Nanobody variants against a Dysgonomonas DUF3347 protein

The target is a DUF3347 domain-containing protein from Dysgonomonas.

Target sequence: MKRLLILFVAVLGLGASSYAQNDYDVLWVLNNKSTFETVAEYVNATSNQKEYMRAIFYDSIEKLKSALIDNDKEAAEKALFFNLANVRSVLSEKQYRKYLTILNTTINDQQGKYMASK

Starting nanobody, numbered sequentially along the chain: EVQLVESGGGVVQPGGSLRLSCAASGFTIGDYIMYWYRQAAGIERELIASISFNGITMYVDSVKGRFTISRDNSENTMYLQMNSLRAEDTGLYYCAKVYYDWRRSRSTLHFDLYWGQGTLVTVSS

The predicted pose of the binder on its target:
Amino acid sequence: MKRLLILFVAVLGLGASSYAQNDYDVLWVLNNKSTFETVAEYVNATSNQKEYMRAIFYDSIEKLKSALIDNDKEAAEKALFFNLANVRSVLSEKQYRKYLTILNTTINDQQGKYMASK
Amino acid sequence: EVQLVESGGGVVQPGGSLRLSCAASGFTIGDYIMYWYRQAAGIERELIASISFNGITMYVDSVKGRFTISRDNSENTMYLQMNSLRAEDTGLYYCAKVYYDWRRSRSTLHFDLYWGQGTLVTVSS
């Protein structure tokens, strides 16, 4: 528990910090296996919820990849919203608020580091 | 107009089988993650199975190995094959998909589920 939380903060702070420019870039961070496990732990996902989240994350990153191949930024934003909408159907309201918290923290941290590096 | 119509429920003895159908209209079922929920009396709806648009299937532990979700994109229909039914499987079964208006949802972060009327499954000895 405590080691996973410490690793979670470090991964999101360090691994998530490199070069993200757009909100949907958070999906790359979430695609990391260690980050996924830490997110699932943070929201207190059950075994079953975690398996659903894994499938949603796989579909989300596949949508993002396709959008970027097509150079379609609107489709890339839709991939992020696909993730958010489907995770809402799996998690309870309390768990989902925790999910949004960790995503917003990750996005804001990445955007702050990006702006500082320009 | 988006519609989801469940069918195939009925009364069955323990150990029996049923196949539920979810006919979709107003959208292409293969573009969405589709869900099955069930609701027993006095309990919140429980997510029991899903199929991703890439065909990945997921089940809760209580139905794993007994229930099989599938879809036929040419019929725009999802199915739930239920085998080895138990008394605790009794309930109202719903198919569902996520509803969101991408532009409105971006500003409000509000997402909802569309579901049908449900189909009743009763498992009794």

All structures, and whether each mutation strengthens or weakens binding, are computed predictions that no measurement has confirmed.

Q: With the starting nanobody as the baseline, what does S50T in its CDR2 do?

A: Predicted binding is weaker. The binder's Ser50 lies against target Tyr52, and threonine adds a methyl group that may crowd this spot. The variant cannot be placed reliably on the target, so that reason is tentative.

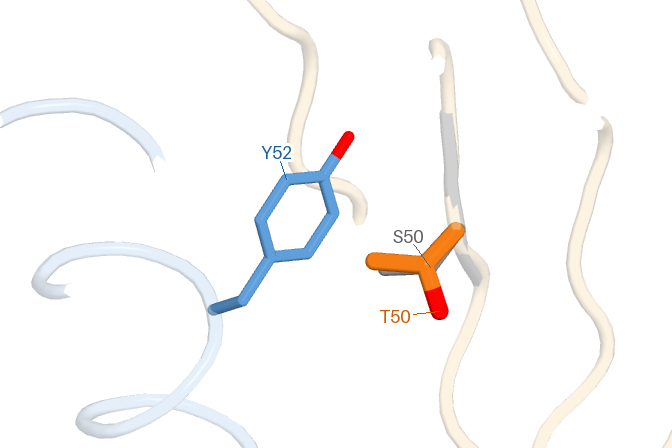
S50T laid onto the baseline pose near target Tyr52, with the old side chain gray, the new one orange and target residues blue. Here and below, any dashes link polar atoms that lie close in one sampled model; a bond that most other predictions lack is treated as absent in the text.

Q: How does the CDR3 mutation W102V fare?

A: It is inferior by the score. Trp102 covers target Glu77, Lys78 and Phe81. The variant's binding geometry is uncertain, but valine is probably too small to span the same stretch of helix.

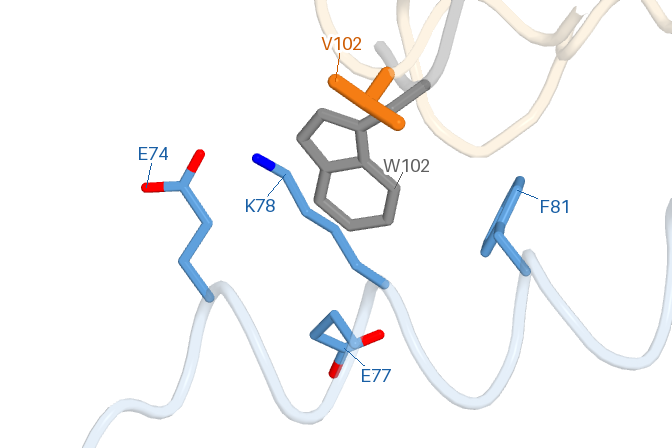
W102V laid onto the baseline pose, with target Glu74, Glu77, Lys78 and Phe81.

Q: What follows from F53W in CDR2?

A: Predicted binding is far weaker. Phe53 rests against target Asp59, Lys63 and Phe82. The larger indole may not fit among them, though there is no dependable model of the variant complex to check.

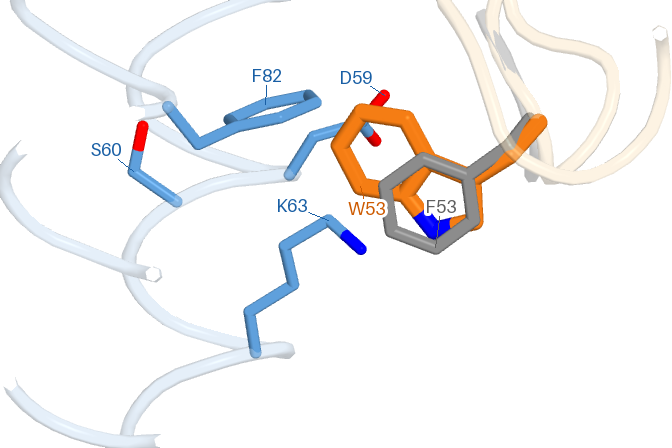
F53W laid onto the baseline pose, with target Asp59, Lys63 and Phe82.

Q: H110D puts an acid into CDR3. What happens?

A: The variant is superior by the score and becomes the baseline. His110 has no consistent partner, whereas Asp110 forms a salt bridge with target Arg88. Next door, the binder's Leu109 gains a backbone hydrogen bond to target Tyr96 and contact with target Leu100. The charge pairing may help settle this part of the loop.

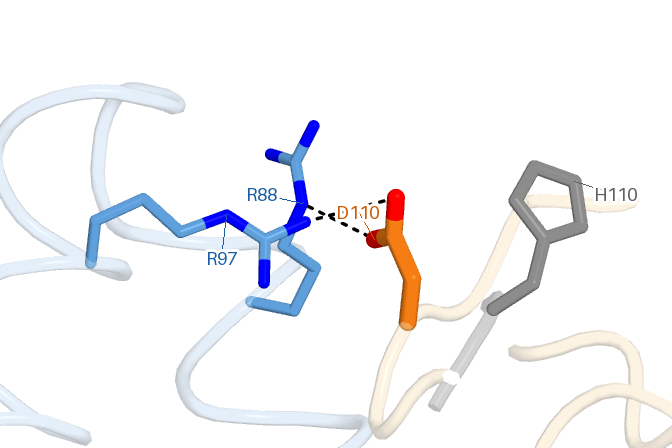
H110D with target Arg88 and Arg97.

Q: With Asp110 in place, how does N54S in CDR2 compare?

A: Predicted binding is stronger, and the mutation is kept. Like asparagine, Ser54 touches target Tyr58 and hydrogen-bonds to target Asp59, but its backbone now bonds to Asp59 as well. The shorter side chain plausibly lets the loop sit closer to the carboxylate.

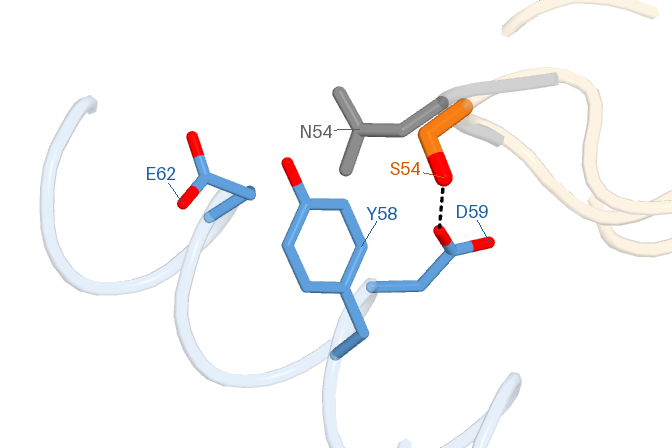
N54S with target Tyr58, Asp59 and Glu62.

Q: On the N54S/H110D baseline, what does F111V do in CDR3?

A: It is inferior by the score. Phe111 lies across target Phe81, Leu84, Ala85 and Arg88, while valine reaches only Ala85 and Arg88. The Asp110 salt bridge also goes, as do Leu109's contacts with target Tyr96 and Leu100. New packing elsewhere in CDR3 apparently fails to compensate, suggesting that the ring helps position its neighbors.

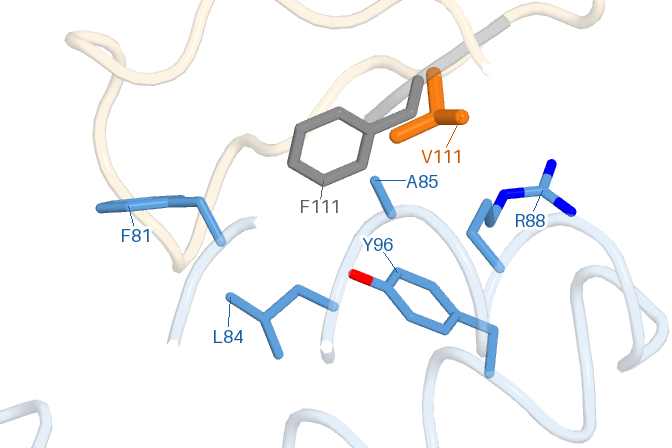
F111V with target Phe81, Leu84, Ala85 and Arg88.

Q: What comes of I56L, a swap between isomers in the binder's CDR2?

A: Predicted binding is about the same, and the baseline keeps isoleucine. Both side chains meet target Ala55 and Tyr58, so the branching seems to matter little. An added contact between binder Leu113 and target Ser89 brings no evident benefit.

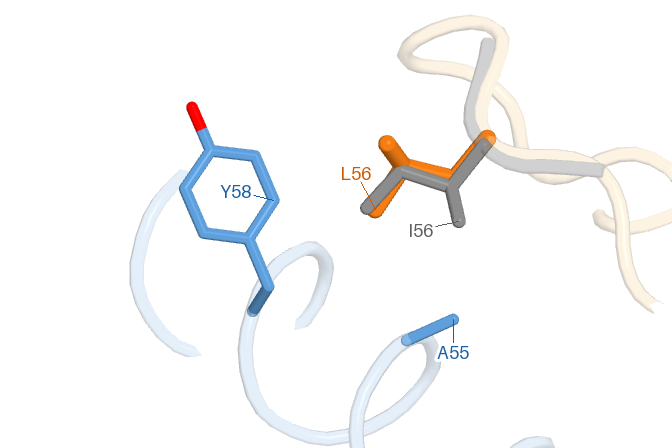
I56L with target Ala55 and Tyr58.

Q: L109F brings another aromatic ring into CDR3. How does it rank?

A: The variant is inferior by the score. In this baseline model, Leu109 touches target Phe8, Leu12 and Leu100. Phenylalanine keeps Leu100 and the backbone bond to target Tyr96, but trades the other partners for Phe81 and Leu84. Both arrangements are hydrophobic, and the contacts do not explain the decline.

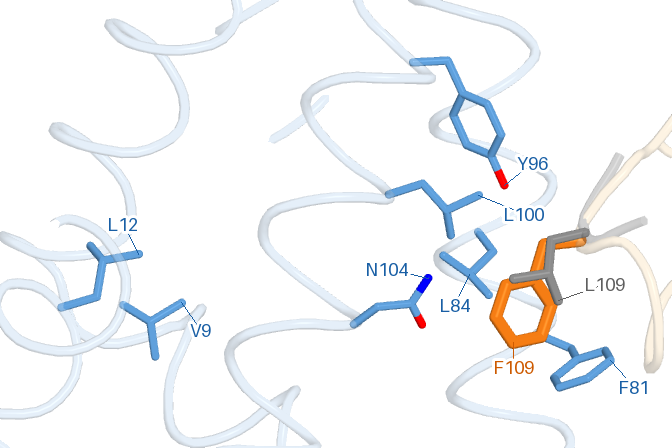
L109F with target Leu12, Phe81, Leu84, Tyr96 and Leu100.

Q: And T108W, one position earlier in CDR3?

A: It is roughly level by the score and is not carried forward. Thr108 has no regular contact, while tryptophan meets target Phe81, Leu84, Leu100 and Ile107 and bonds through its backbone to Tyr96. Meanwhile, binder Leu109 loses its own bond to Tyr96, Asp110 loses its salt bridge, and Tyr35 leaves target Ser89. The gains and losses may cancel.

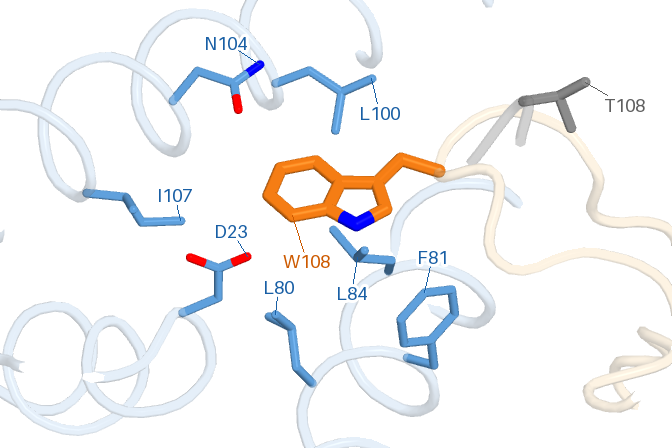
T108W, with the baseline binder laid onto the new pose, beside target Phe81, Leu84, Leu100 and Ile107.

Q: What is the effect of Y35N in CDR1?

A: Predicted binding becomes much weaker. Tyr35 hydrogen-bonds to target Asn86 and leans on target Ser89. Asparagine is also polar but probably too short to do the same, although its placement on the target is unresolved.

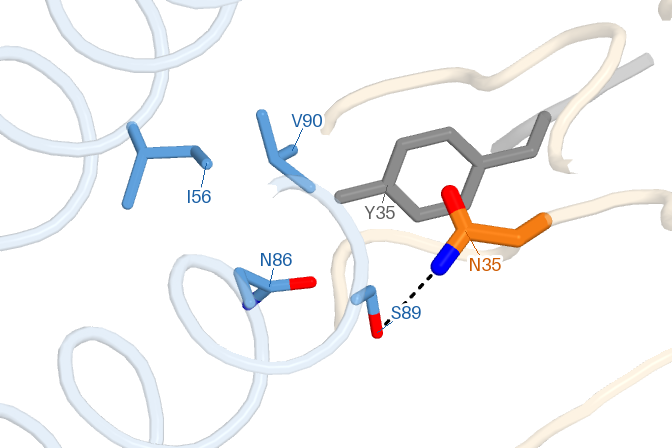
Y35N with target Ile56, Asn86, Ser89 and Val90.

Q: F53E exchanges a CDR2 ring for a negative charge. What results?

A: By the score, the variant is far inferior. Glu53 keeps the backbone bond to target Asp59 and forms a salt bridge with target Lys63, but gives up the ring's packing and brings a like charge close to Asp59. Backbone bonds from binder Ser54 to Asp59 and binder Asp31 to Lys63 disappear. Repulsion and lost packing likely outweigh the new ion pair.

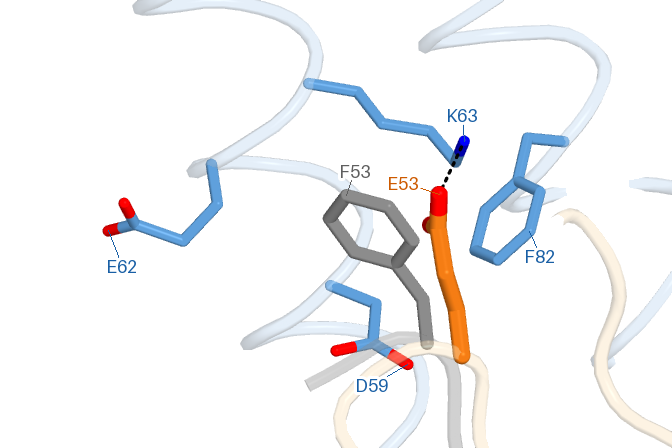
F53E with target Asp59, Glu62, Lys63 and Phe82.

Q: How does F111H in CDR3 compare with the baseline?

A: Its predicted binding is far weaker. Histidine stays against target Ala85 and Arg88 and hydrogen-bonds to the Ala85 backbone, but lets go of Phe81 and Leu84. Elsewhere, binder Arg106 gains a salt bridge with target Asp23, while Tyr35 loses target Ser89 and Leu109 its bond to target Tyr96. A smaller, polar ring seems poorly suited to this hydrophobic patch.

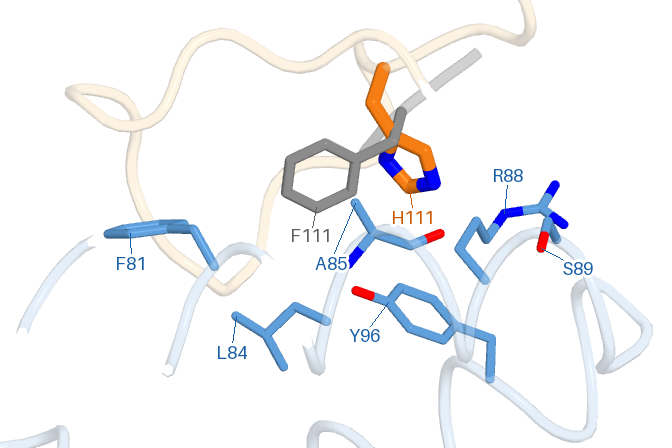
F111H with target Phe81, Leu84, Ala85 and Arg88.

Q: What does Y100A do in the binder's CDR3?

A: It is far inferior by the score. Tyr100 sits against target Ala85, and alanine holds no lasting contact, though binder Phe53 picks up target Phe82. So modest a change in contacts does not account for the size of the drop. The ring may also support the shape of CDR3.

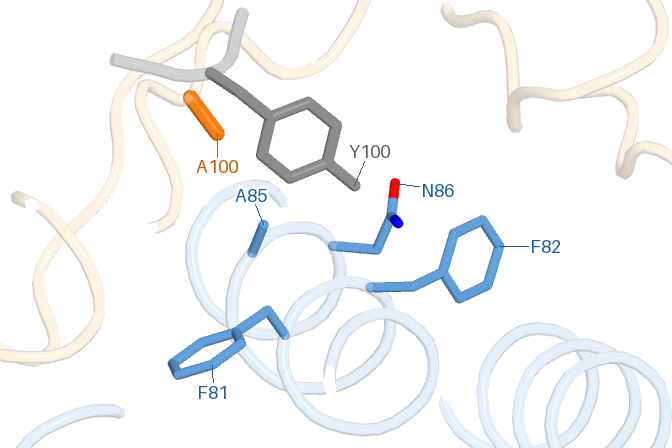
Y100A with target Phe81, Phe82, Ala85 and Asn86.

Q: M58T shortens a CDR2 side chain. How does the variant fare?

A: Predicted binding is stronger, and M58T joins the baseline. Threonine touches target Glu51 and Tyr52, just as methionine does. The difference appears nearby, in new backbone hydrogen bonds from binder Tyr59 to target Asn48 and from binder Val60 to Tyr52. The compact residue may let this strand approach the helix more closely.

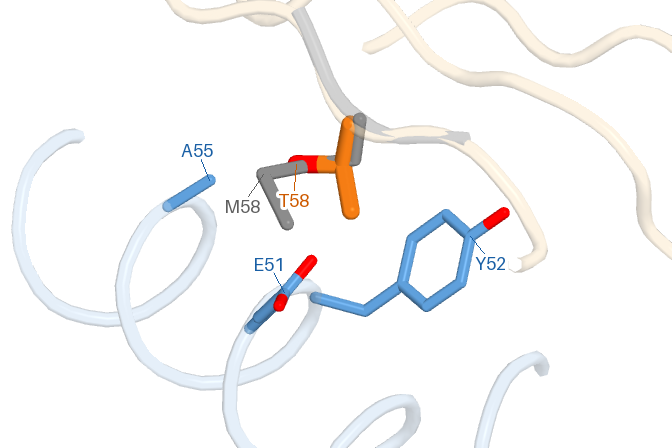
M58T with target Glu51, Tyr52 and Ala55.

Q: On the N54S/M58T/H110D baseline, what comes of F111Y in CDR3?

A: It is inferior by the score. Tyrosine keeps target Arg88 and gains Ser89, but leaves Phe81, Leu84 and Ala85, and binder Arg106 also loses Phe81. New contacts from other binder residues to target Glu74 and Ser89 apparently fall short. The hydroxyl may steer the ring away from the hydrophobic patch that valine and histidine also fail to cover.

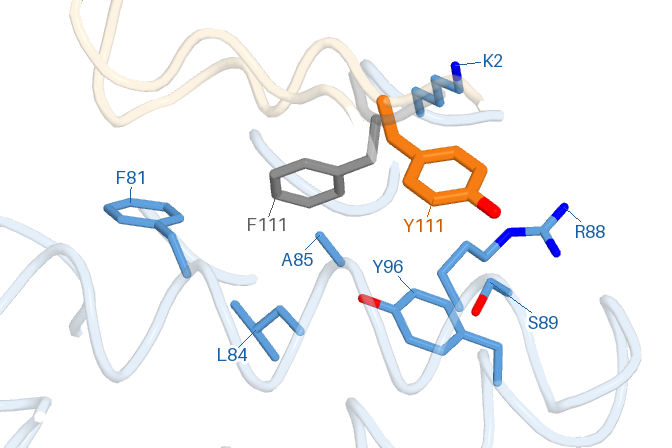
F111Y with target Phe81, Leu84, Ala85, Arg88 and Ser89.

Q: What happens with Y35L in CDR1?

A: Predicted binding is much weaker. Leucine's side chain cannot hydrogen-bond to target Asn86 and only grazes target Ser89. Together with Y35N, this suggests that the position needs tyrosine's combination of reach and a polar tip.

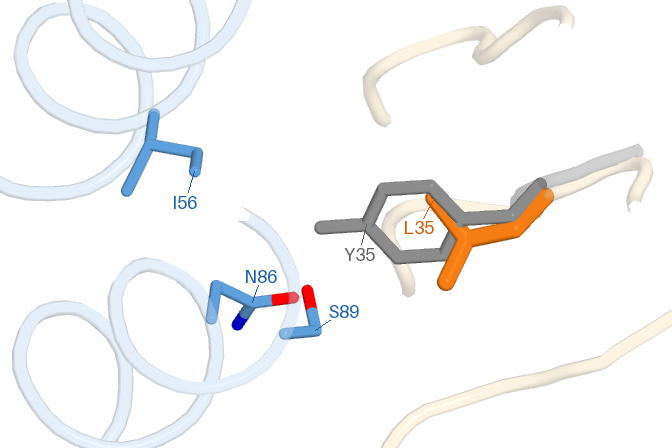
Y35L with target Ile56, Asn86 and Ser89.

The best design is N54S/M58T/H110D, which is far superior to the start by the score and has a confidently modelled interface.

Its sequence: EVQLVESGGGVVQPGGSLRLSCAASGFTIGDYIMYWYRQAAGIERELIASISFSGITTYVDSVKGRFTISRDNSENTMYLQMNSLRAEDTGLYYCAKVYYDWRRSRSTLDFDLYWGQGTLVTVSS

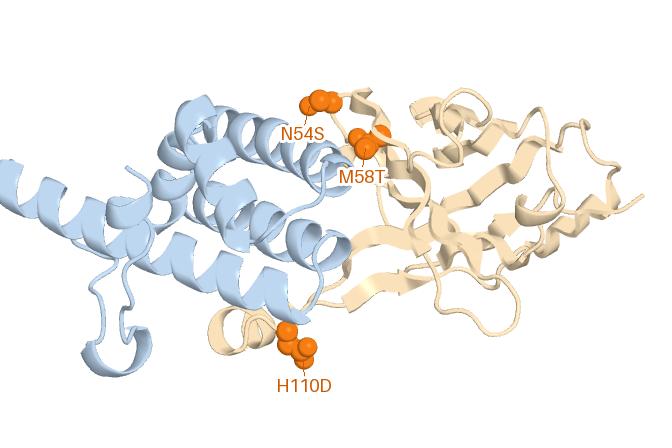
The final complex, with the target pale blue, the binder pale orange and the side chains changed by N54S/M58T/H110D as orange spheres.

The predictions favor a binder whose aromatic side chains cover the target's helical surface from Glu77 to Ser89. That means Trp102 over target Glu77, Lys78 and Phe81, Tyr100 at target Ala85, Phe111 on target Phe81 and Leu84, and Tyr35 reaching target Asn86. Leucine is preferred to phenylalanine at binder position 109. Aspartate is preferred to histidine at 110, although its salt bridge with target Arg88 is not a steady feature of the final model.

Along the target's helical stretch from Asn48 to Lys63, the predictions favor small hydroxyl-bearing residues in the binder, namely Ser50, Ser54 and Thr58, which seem to leave room for backbone hydrogen bonds. Binder position 53 does best with phenylalanine, while 56 accepts isoleucine or leucine. The changes to avoid are shrinking the binder's aromatics at 35, 100, 102 and 111, adding polarity at 111, adding bulk at 50 or 53, and placing an acid at 53 beside target Asp59.